Researcher: Which surface of the target does the binder cover?

Modeller: A mostly helical face of a tetratricopeptide repeat protein from Nostoc sp., where acidic and amide side chains lie beside an aromatic patch edged with basic residues. Every structure and binding verdict here comes from a prediction of the interface, not from a measurement.

Researcher: The target sequence is: MLFIKFSCVAAYPHHESQSLSQFSYLHSALGEIPQAIDYGEQALAIAQNVNNSLFKGIALAVLGLAYLEAGKFVHSLRFIVASFIALPPWRGGDSKLLLALILKRFFKYLSKLSFIHLKKFIE

The starting nanobody, numbered sequentially along its chain, is: QVQLVESGGALVQPGGSLRLSCAASGFTSKIPVVRWYRQAPGKEREWVAGMYLEIDLTSYEDSVKGRFTISRDDARNTVYLQMNSLKPEDTAVYYCNVLSTRQYWGQGTQVTVSS

Modelled complex:
């Protein structure tokens, strides 16, 4: 809560999208998937409304994470690709780090899935 | 003024099909997320399906997956829910929801699946 207000909302009111993306990330980390998706969708809606590619890319990335944690791997990949497309190449340093961490986790889950021959893992 | 109007709810027999419409008006920017919810008598409103319009990605609640299809007509600013293989358990008031800068809800349309 406080770190979201400290870094984004307090300094730049139009960055509400980025603060909501941080909430989405936190809820994914806590395993609270419905809330993670809800915050990510709010972040995406605001970013699209203000027509900002950076904030759109961040929102798409955290939605990718939320769907990954939900076991929806195809959906997660669709969001990750969309995030990569939306992020500006010269401005997305912190956002590219976030995307890289999400991709690292994505491949970790894929590694588990392909190693396990069990029918328990379905999307 | 922002307005969402659902239509297409009806009484149908089990196994039947129905198409719901959600006509949106008064939005000043492109709609990013559209959802369908339903509420059966005495139950809480539940999410049924959603669509991320810019990336053309749909999601469905497990009990309706394969039977329901969300689609859109951008020219008419309308979103559809095609419901096939309807079951008595699908009986509910169906609500359209748009997430923009805030949530907007339609009035709902009644779907009844009964012999």
């Amino acid at each position: 809560m406080l770190f979201i207000k400290f870094s984004c909302v307090a300094a730049y009111p139009h960055h509400e999208s980025q603060s909501l993306s941080q909430f989405s990330y936190l809820h994914s980390a806590l395993g609270e998937i419905p809330q993670a998706i809800d915050y990510g969708e709010q972040a995406l809606a605001i970013a699209q409304n203000v027509n900002n590619s950076l904030f759109k890319g961040i929102a798409l990335a955290v939605l990718g994470l939320a769907y990954l944690e939900a076991g929806k791997f195809v959906h997660s990949l669709r969001f990750i690709v969309a995030s990569f497309i939306a992020l500006p190449p010269w401005r997305g340093g912190d956002s590219k780090l976030l995307l890289a961490l999400i991709l690292k986790r994505f491949f970790k889950y894929l590694s588990k899935l392909s190693f396990i021959h069990l029918k328990k893992f379905i999307e | 003024q922002v307005q969402l109007v659902e239509s297409g709810g009806a009484l149908v027999q089990p196994g039947g099909s129905l198409r719901l419409s959600c006509a949106a008006s008064g939005f000043t920017s492109k709609i990013p997320v559209v959802r369908w919810y339903r509420q059966a008598p005495g139950k809480e409103r539940e999410w049924v399906a959603g669509m991320y319009l810019e990336i053309d990605l749909t999601s469905y609640e497990d009990s309706v997956k394969g039977r329901f299809t969300i689609s859109r007509d951008d020219a008419r600013n309308t979103v559809y829910l095609q419901m096939n293989s309807l079951k008595p358990e699908d009986t509910a008031v169906y609500y359209c929801n748009v997430l923009s800068t805030r949530q907007y809800w339609g009035q709902g349309t009644q779907v009844t699946v009964s012999s």

The first trial changes binder Val34 to Leu in CDR1, where the valine makes no steady target contact. Would that be a step backward?

Modeller: No, a predicted step forward. Leucine makes no steady contact either, so the contacts don't explain the gain. This variant becomes the reference, the best design so far, on which further mutations are made.

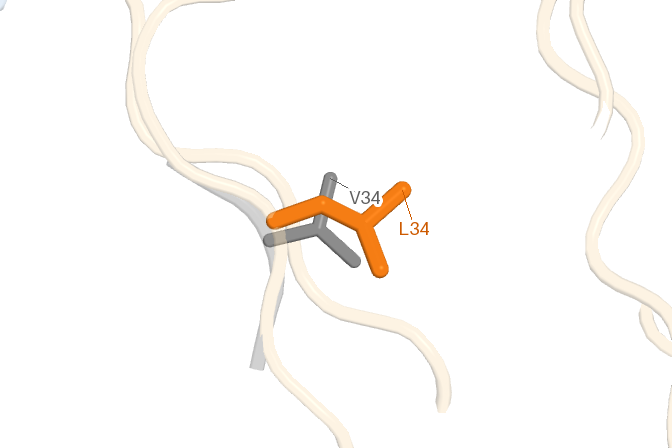
Val34 to Leu, with the old side chain gray and the new one orange; target residues are blue in close-ups, but none is near enough to appear here. Here and below, any dashes link polar atoms that lie close in one sampled model; a bond that most other predictions lack is treated as absent in the text.

Researcher: Binder Lys30, in CDR1, hydrogen-bonds through its backbone to target Gln48. Where does Lys30 to Leu land relative to the reference?

Modeller: Far below it in predicted binding, with no reliable pose. Although the bond uses the backbone, the side chain appears to matter, perhaps because leucine suits these polar surroundings poorly. Lysine stays.

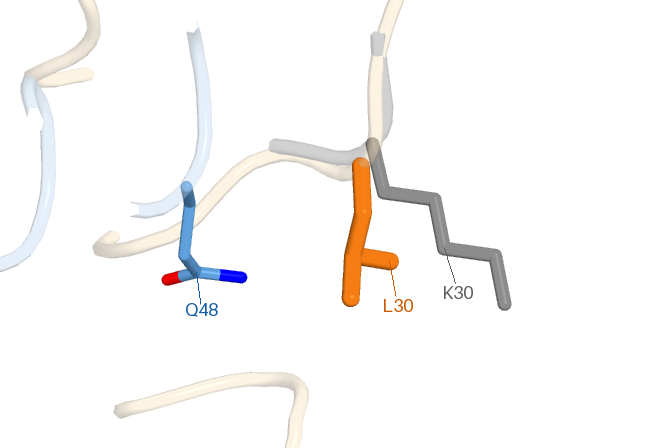
Lys30 to Leu beside target Gln48.

Researcher: In CDR2, Ile55 rests against target Phe79, and its backbone bonds to target Arg78. True or false: Ile55 to Leu would outperform the reference.

Modeller: False, it is predicted to underperform badly, and the binder cannot be placed with confidence. Moving the side chain's branch point may disturb the fit in this version of the binder. The mutation is dropped.

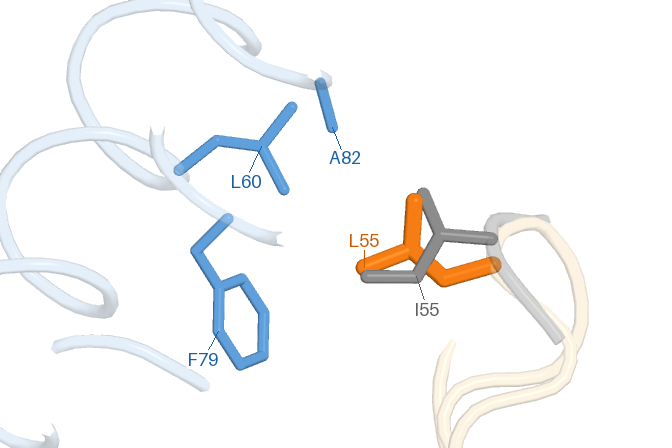
Ile55 to Leu with target Leu60, Phe79 and Ala82.

Researcher: Suppose Lys30, with its backbone bond to target Gln48, were changed to Arg. What would happen to binding?

Modeller: It is expected to weaken, so the reference stands. Both the backbone bond and the positive charge survive, leaving the loss unexplained by contacts. Charge alone seems insufficient here.

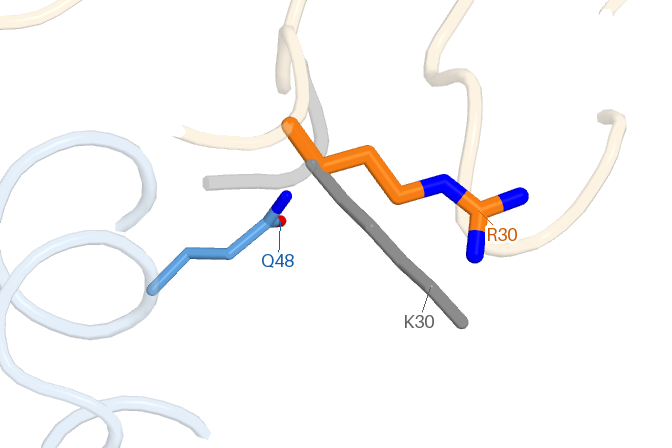
Lys30 to Arg beside target Gln48.

Researcher: Ser29 in CDR1 hydrogen-bonds to target Asn49. What does Ser29 to Gly do to the strength of the complex?

Modeller: It weakens the modelled complex, and serine is retained. Glycine has no lasting target contact. Losing the hydroxyl and loosening the loop could both cost something when this mutation comes alone.

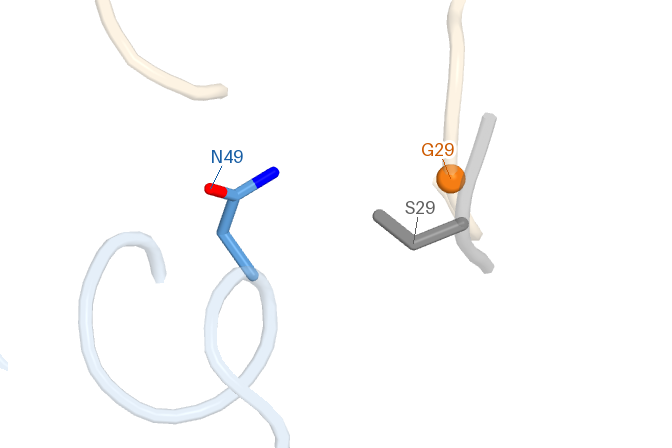
Ser29 to Gly near target Asn49.

Researcher: Leu57 in CDR2 nestles against target His75, Arg78 and Phe79. Would Leu57 to Trp be a step backward?

Modeller: Yes, predicted binding worsens sharply. No dependable pose emerges, possibly because the indole ring is too bulky for the space leucine fills. Leucine stays.

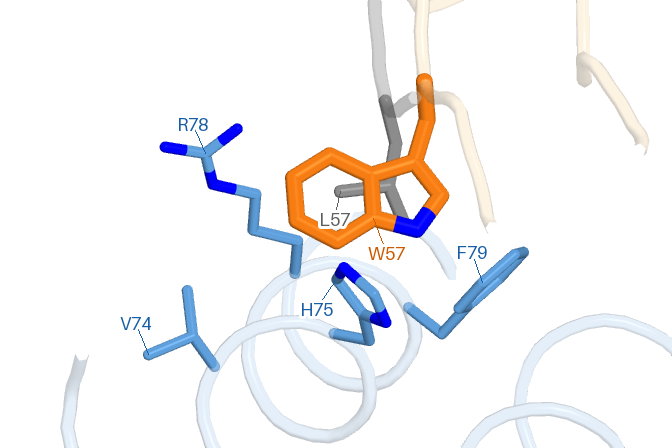
Leu57 to Trp among target Val74, His75, Arg78 and Phe79.

Researcher: The next trial combines Tyr52 to Arg and Asp56 to Tyr in CDR2 with Leu99 to Lys in CDR3. Tyr52 hydrogen-bonds to target Glu41 and Tyr67 and lies against both and Phe79. Asp56 grazes target Arg78, while Leu99 leans on target Glu41 and Gln42. Where does this variant land?

Modeller: Far below the reference in the predictions, without a trustworthy pose, so it is discarded. Positive charges near target Glu41 might look attractive, but may be poor substitutes for ring and aliphatic packing. No single mutation can be blamed.

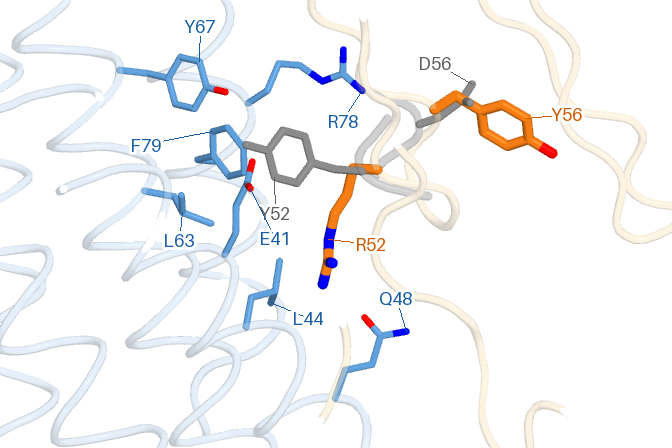
Tyr52 to Arg and Asp56 to Tyr, laid onto the earlier pose, with target Glu41, Tyr67, Arg78 and Phe79.

Researcher: Take Ser29 to Gln, Pro32 to Gln and Leu57 to Asn. The serine bonds to target Asn49, the CDR1 proline touches target Ala45 and Gln48, and the leucine covers target His75, Arg78 and Phe79. True or false: this variant would beat the reference.

Modeller: False, it is computed to fall far short and is set aside. Its placement is uncertain. A shorter, polar residue at binder position 57 could sacrifice packing, though either CDR1 mutation may contribute.

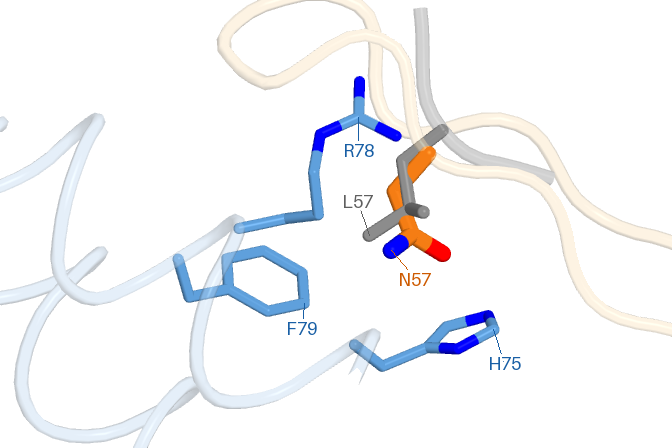
Leu57 to Asn, laid onto the earlier pose, with target His75, Arg78 and Phe79.

Researcher: Suppose Ser29 to Gly, Ile55 to Leu and Arg102 to Gly came together. Ser29 bonds to target Asn49, Ile55 contacts target Arg78 and Phe79, and Arg102 in CDR3 has no steady partner on the target. What would happen?

Modeller: Binding is predicted to improve, and all three enter the reference. Neither glycine holds a steady contact. Leu55 keeps the backbone bond to target Arg78 and the packing against Phe79, and also reaches target Ala82. Elsewhere, binder Val33 now meets target Glu41, and binder Arg35 gains a salt bridge to target Asp38.

The mutations at 29 and 55 each hurt alone, so their effects appear to depend on context. The loops may settle differently in combination, but Arg102 to Gly is not isolated and cannot take the credit.

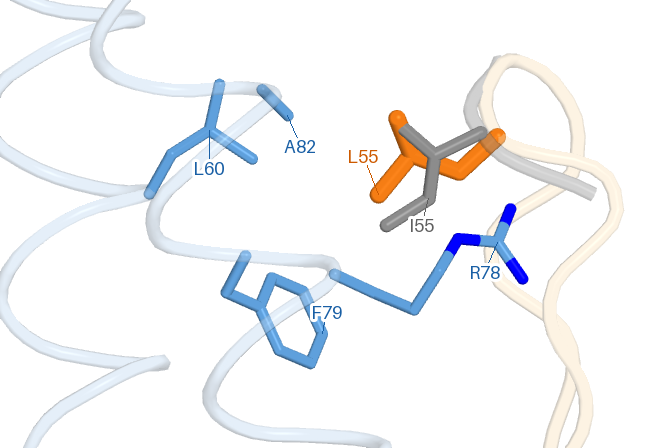
Ile55 to Leu with target Leu60, Arg78, Phe79 and Ala82.

Researcher: Binder Lys30 now only brushes target Gln48. Tyr52 still engages target Glu41, Tyr67 and Phe79, and Leu99 touches target Glu41 and Gln42. What do Lys30 to Thr, Tyr52 to Ser and Leu99 to Thr do to the complex?

Modeller: They greatly weaken it in the prediction, leaving no convincing pose, and none is kept. Small hydroxyl side chains probably cannot fill the space left by tyrosine and leucine, although the three effects are inseparable.

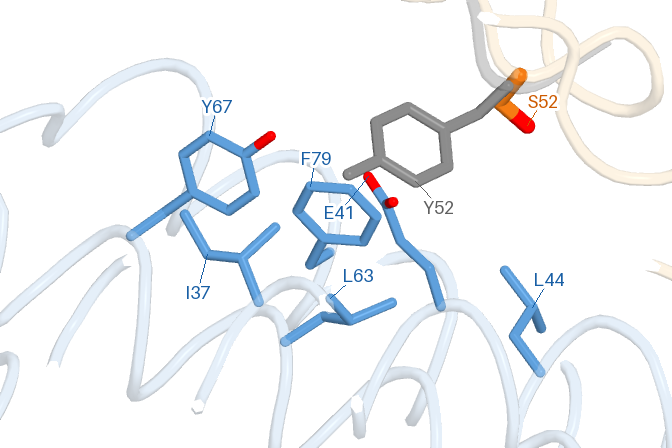
Tyr52 to Ser, laid onto the earlier pose, with target Ile37, Glu41, Tyr67 and Phe79.

Researcher: Binder Pro32 sits against target Ala45 and Gln48. Would Pro32 to Ala set the binder back?

Modeller: No, it is a large predicted advance and becomes the reference. Alanine touches just target Ala45, but new hydrogen bonds appear elsewhere. Binder Lys30 bonds to target Asn51 and, through its backbone, to target Asn49, while binder Glu54 bonds to target Gln48. Removing the proline ring plausibly lets CDR1 adjust and makes room around that glutamine.

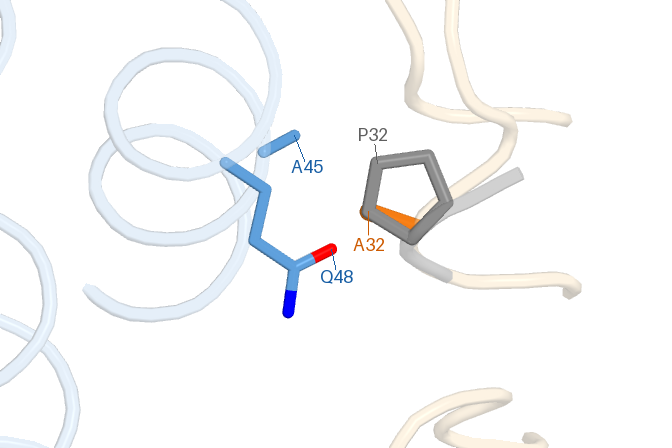
Pro32 to Ala beside target Ala45 and Gln48.

Researcher: Consider Tyr52 to Thr, Leu55 to Ile and Leu99 to Ile. On the target, the tyrosine contacts Glu41, Tyr67 and Phe79, the first leucine Arg78, Phe79 and Ala82, and the second Glu41 and Gln42. Where does this variant stand against the reference?

Modeller: Below it in computed binding, so it is not adopted. Thr52 touches only target Phe79. Ile55 keeps its backbone bond but trades packing against target Ala82 for Arg78, and Ile99 adds target Ala45. Binder Glu54 gains packing with target Lys56 and binder Ser59 a bond to target His75, while binder Ser100 loses its backbone bond to target Asn49. Losing the tyrosine's hydrogen bonds may outweigh the gains, though this trial cannot establish that.

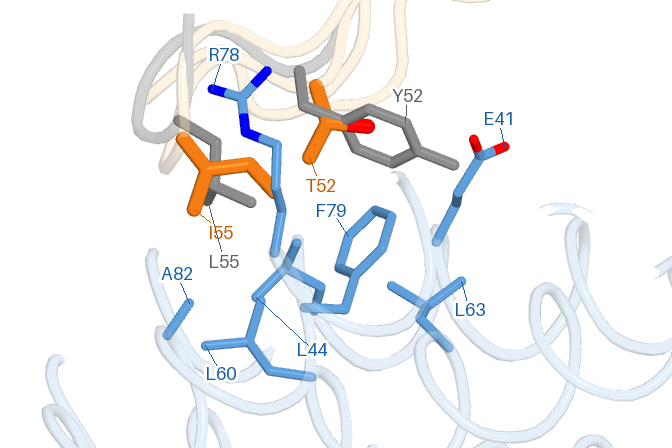
Tyr52 to Thr and Leu55 to Ile with target Glu41, Arg78, Phe79 and Ala82.

Researcher: Arg35 in CDR1 forms salt bridges with target Asp38 and Glu41. Glu54 in CDR2 pairs with target Lys56 and bonds to target Gln48, and Leu55 meets target Arg78, Phe79 and Ala82. True or false: Arg35 to Glu, Glu54 to Asp and Leu55 to Phe together would outperform the reference.

Modeller: False, they are expected to do far worse and are dropped. The pose is unresolved. Charge reversal beside two target acids is a likely cause, but aspartate's shorter reach and phenylalanine's bulk could also matter.

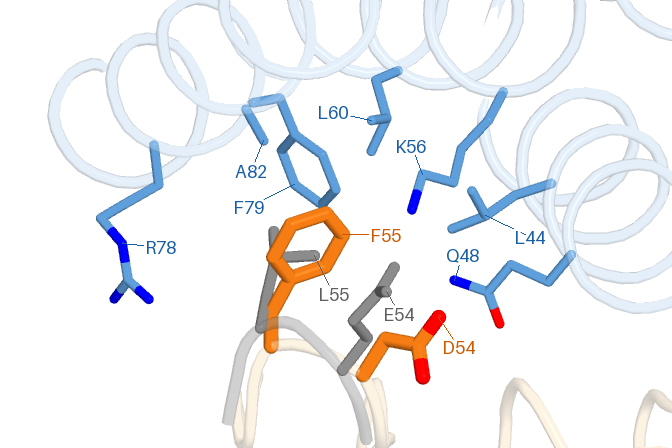
Leu55 to Phe and Glu54 to Asp, laid onto the earlier pose, with target Gln48, Lys56, Phe79 and Ala82.

Researcher: Suppose Glu54 to Trp came alone, replacing that partner of target Gln48 and Lys56. How would binding respond?

Modeller: It is predicted to weaken greatly. Tryptophan lies against target Gln48 and Leu60, but the hydrogen bond and salt bridge are gone. The added packing apparently cannot repay that loss, and glutamate stays.

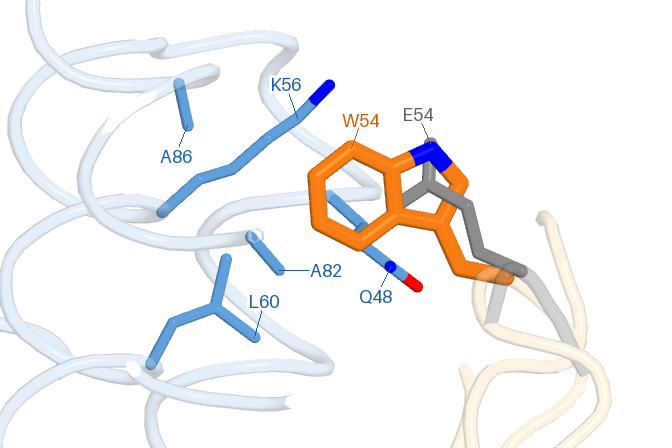
Glu54 to Trp with target Gln48, Lys56 and Leu60.

Researcher: Binder Gly29 skims target Asn49, Leu57 covers target His75, Arg78 and Phe79, and the backbone of Thr58 in CDR2 bonds to that histidine. What do Gly29 to Met, Leu57 to Ala and Thr58 to Asp do to the strength of the complex?

Modeller: Its computed strength drops steeply, and the reference holds. There is no reliable pose to inspect. Alanine probably leaves much of leucine's patch uncovered, though the other mutations may share responsibility.

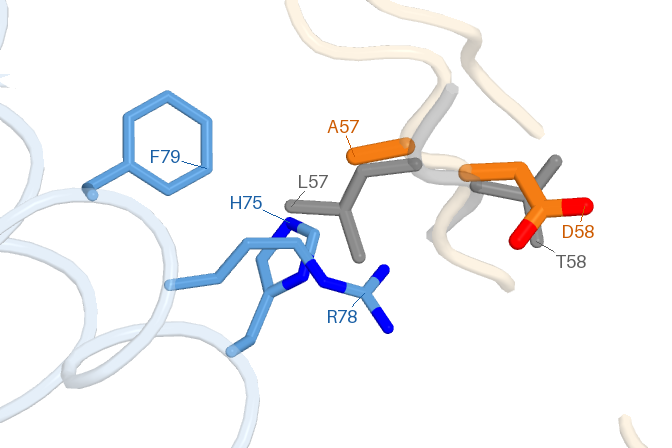
Leu57 to Ala and Thr58 to Asp with target His75, Arg78 and Phe79.

Researcher: Binder Gly29 and Asp56 make only glancing contact with target Asn49 and Arg78, respectively, while Arg35 bridges target Asp38 and Glu41. Would Gly29 to Leu, Arg35 to Tyr and Asp56 to Arg be a step backward?

Modeller: Yes, a long one in predicted binding, so none carries forward. The binder adopts a different pose, where Leu29 and Arg56 lack steady contacts. Tyr35 rests on target Phe3 and Ile4, hydrogen-bonding to the latter's backbone and to target Gln22. Losing the salt bridges may help dislodge the binder, but that effect is not isolated.

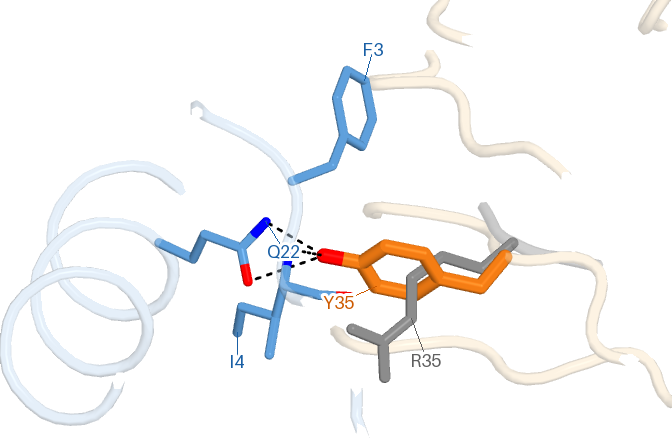
Arg35 to Tyr, with the old binder laid onto the new pose, near target Phe3, Ile4 and Gln22.

Researcher: Where does Leu57 to Gln land on its own, given leucine's packing against target His75, Arg78 and Phe79?

Modeller: Far below the reference, by prediction, so leucine remains. Glutamine touches the same residues and adds a hydrogen bond to target Arg78, while binder Leu55 reaches target Leu60. Those contacts don't account for the drop. One possibility is the cost of stripping water from an amide where a hydrocarbon fits.

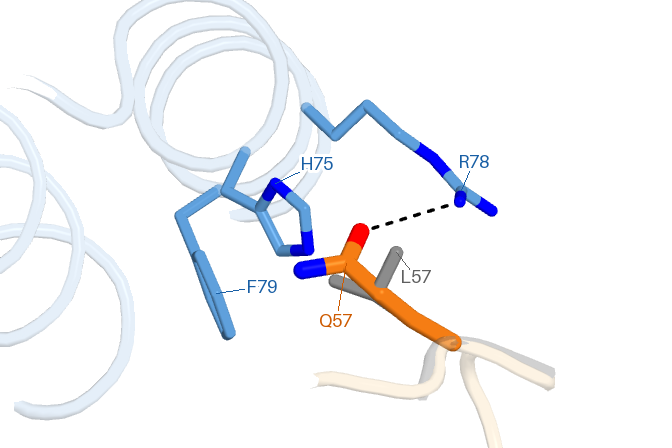
Leu57 to Gln among target His75, Arg78 and Phe79.

Researcher: Binder Tyr52 bonds to target Glu41 and Tyr67 and presses against both and Phe79. True or false: Tyr52 to Met would outperform the reference.

Modeller: False, its predicted binding is far poorer, and it cannot be confidently positioned. Methionine is hydrophobic but has neither a flat ring nor a hydroxyl, which suggests this site rewards packing and hydrogen bonding together. Tyrosine stays.

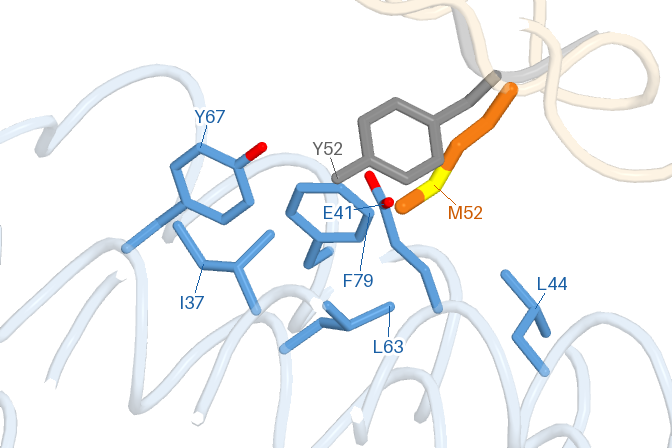
Tyr52 to Met with target Ile37, Glu41, Leu44, Leu63, Tyr67 and Phe79.

Researcher: Which design comes out best overall?

Modeller: The one carrying Ser29 to Gly, Pro32 to Ala, Val34 to Leu, Ile55 to Leu and Arg102 to Gly. It is predicted to bind far better than the start, with a confidently modelled interface.

Its sequence is: QVQLVESGGALVQPGGSLRLSCAASGFTGKIAVLRWYRQAPGKEREWVAGMYLELDLTSYEDSVKGRFTISRDDARNTVYLQMNSLKPEDTAVYYCNVLSTGQYWGQGTQVTVSS

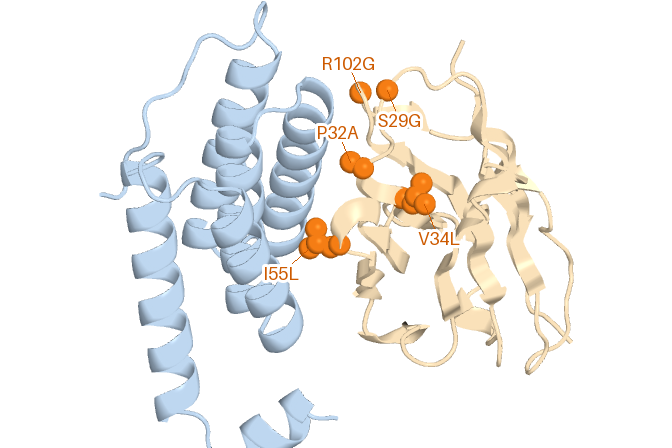
The whole final complex, with the target pale blue, the binder pale orange and side chains that differ from the start as orange spheres.

Researcher: What does this target want from a binder?

Modeller: In CDR2, the predictions favor tyrosine at 52, bonding to target Glu41 and Tyr67, and medium-sized aliphatic residues around target Phe79. That means leucine at binder position 57, while the choice between leucine and isoleucine at 55 depends on the other mutations. They also favor matched charges: binder Arg35 with target Asp38 and Glu41, and binder Glu54 with target Lys56. Framework Asp62 pairs with target Lys72 too, though no trial probes it.

In CDR1, they favor alanine over proline at 32, lysine at 30 beside target Asn49 and Asn51, and leucine at 34 despite its lack of steady contact. In CDR3, Leu99 covers target Glu41 and Gln42, while Ser100 and Thr101 meet target Asn49.

They disfavor bulky or polar replacements for binder Leu57, removing the ring and hydroxyl of binder Tyr52, and trading salt bridges for aromatic bulk, although the evidence on binder Arg35 comes only from combined mutations. Extra contacts do not guarantee better predicted binding, and a mutation that hurts alone can still belong in a favored combination.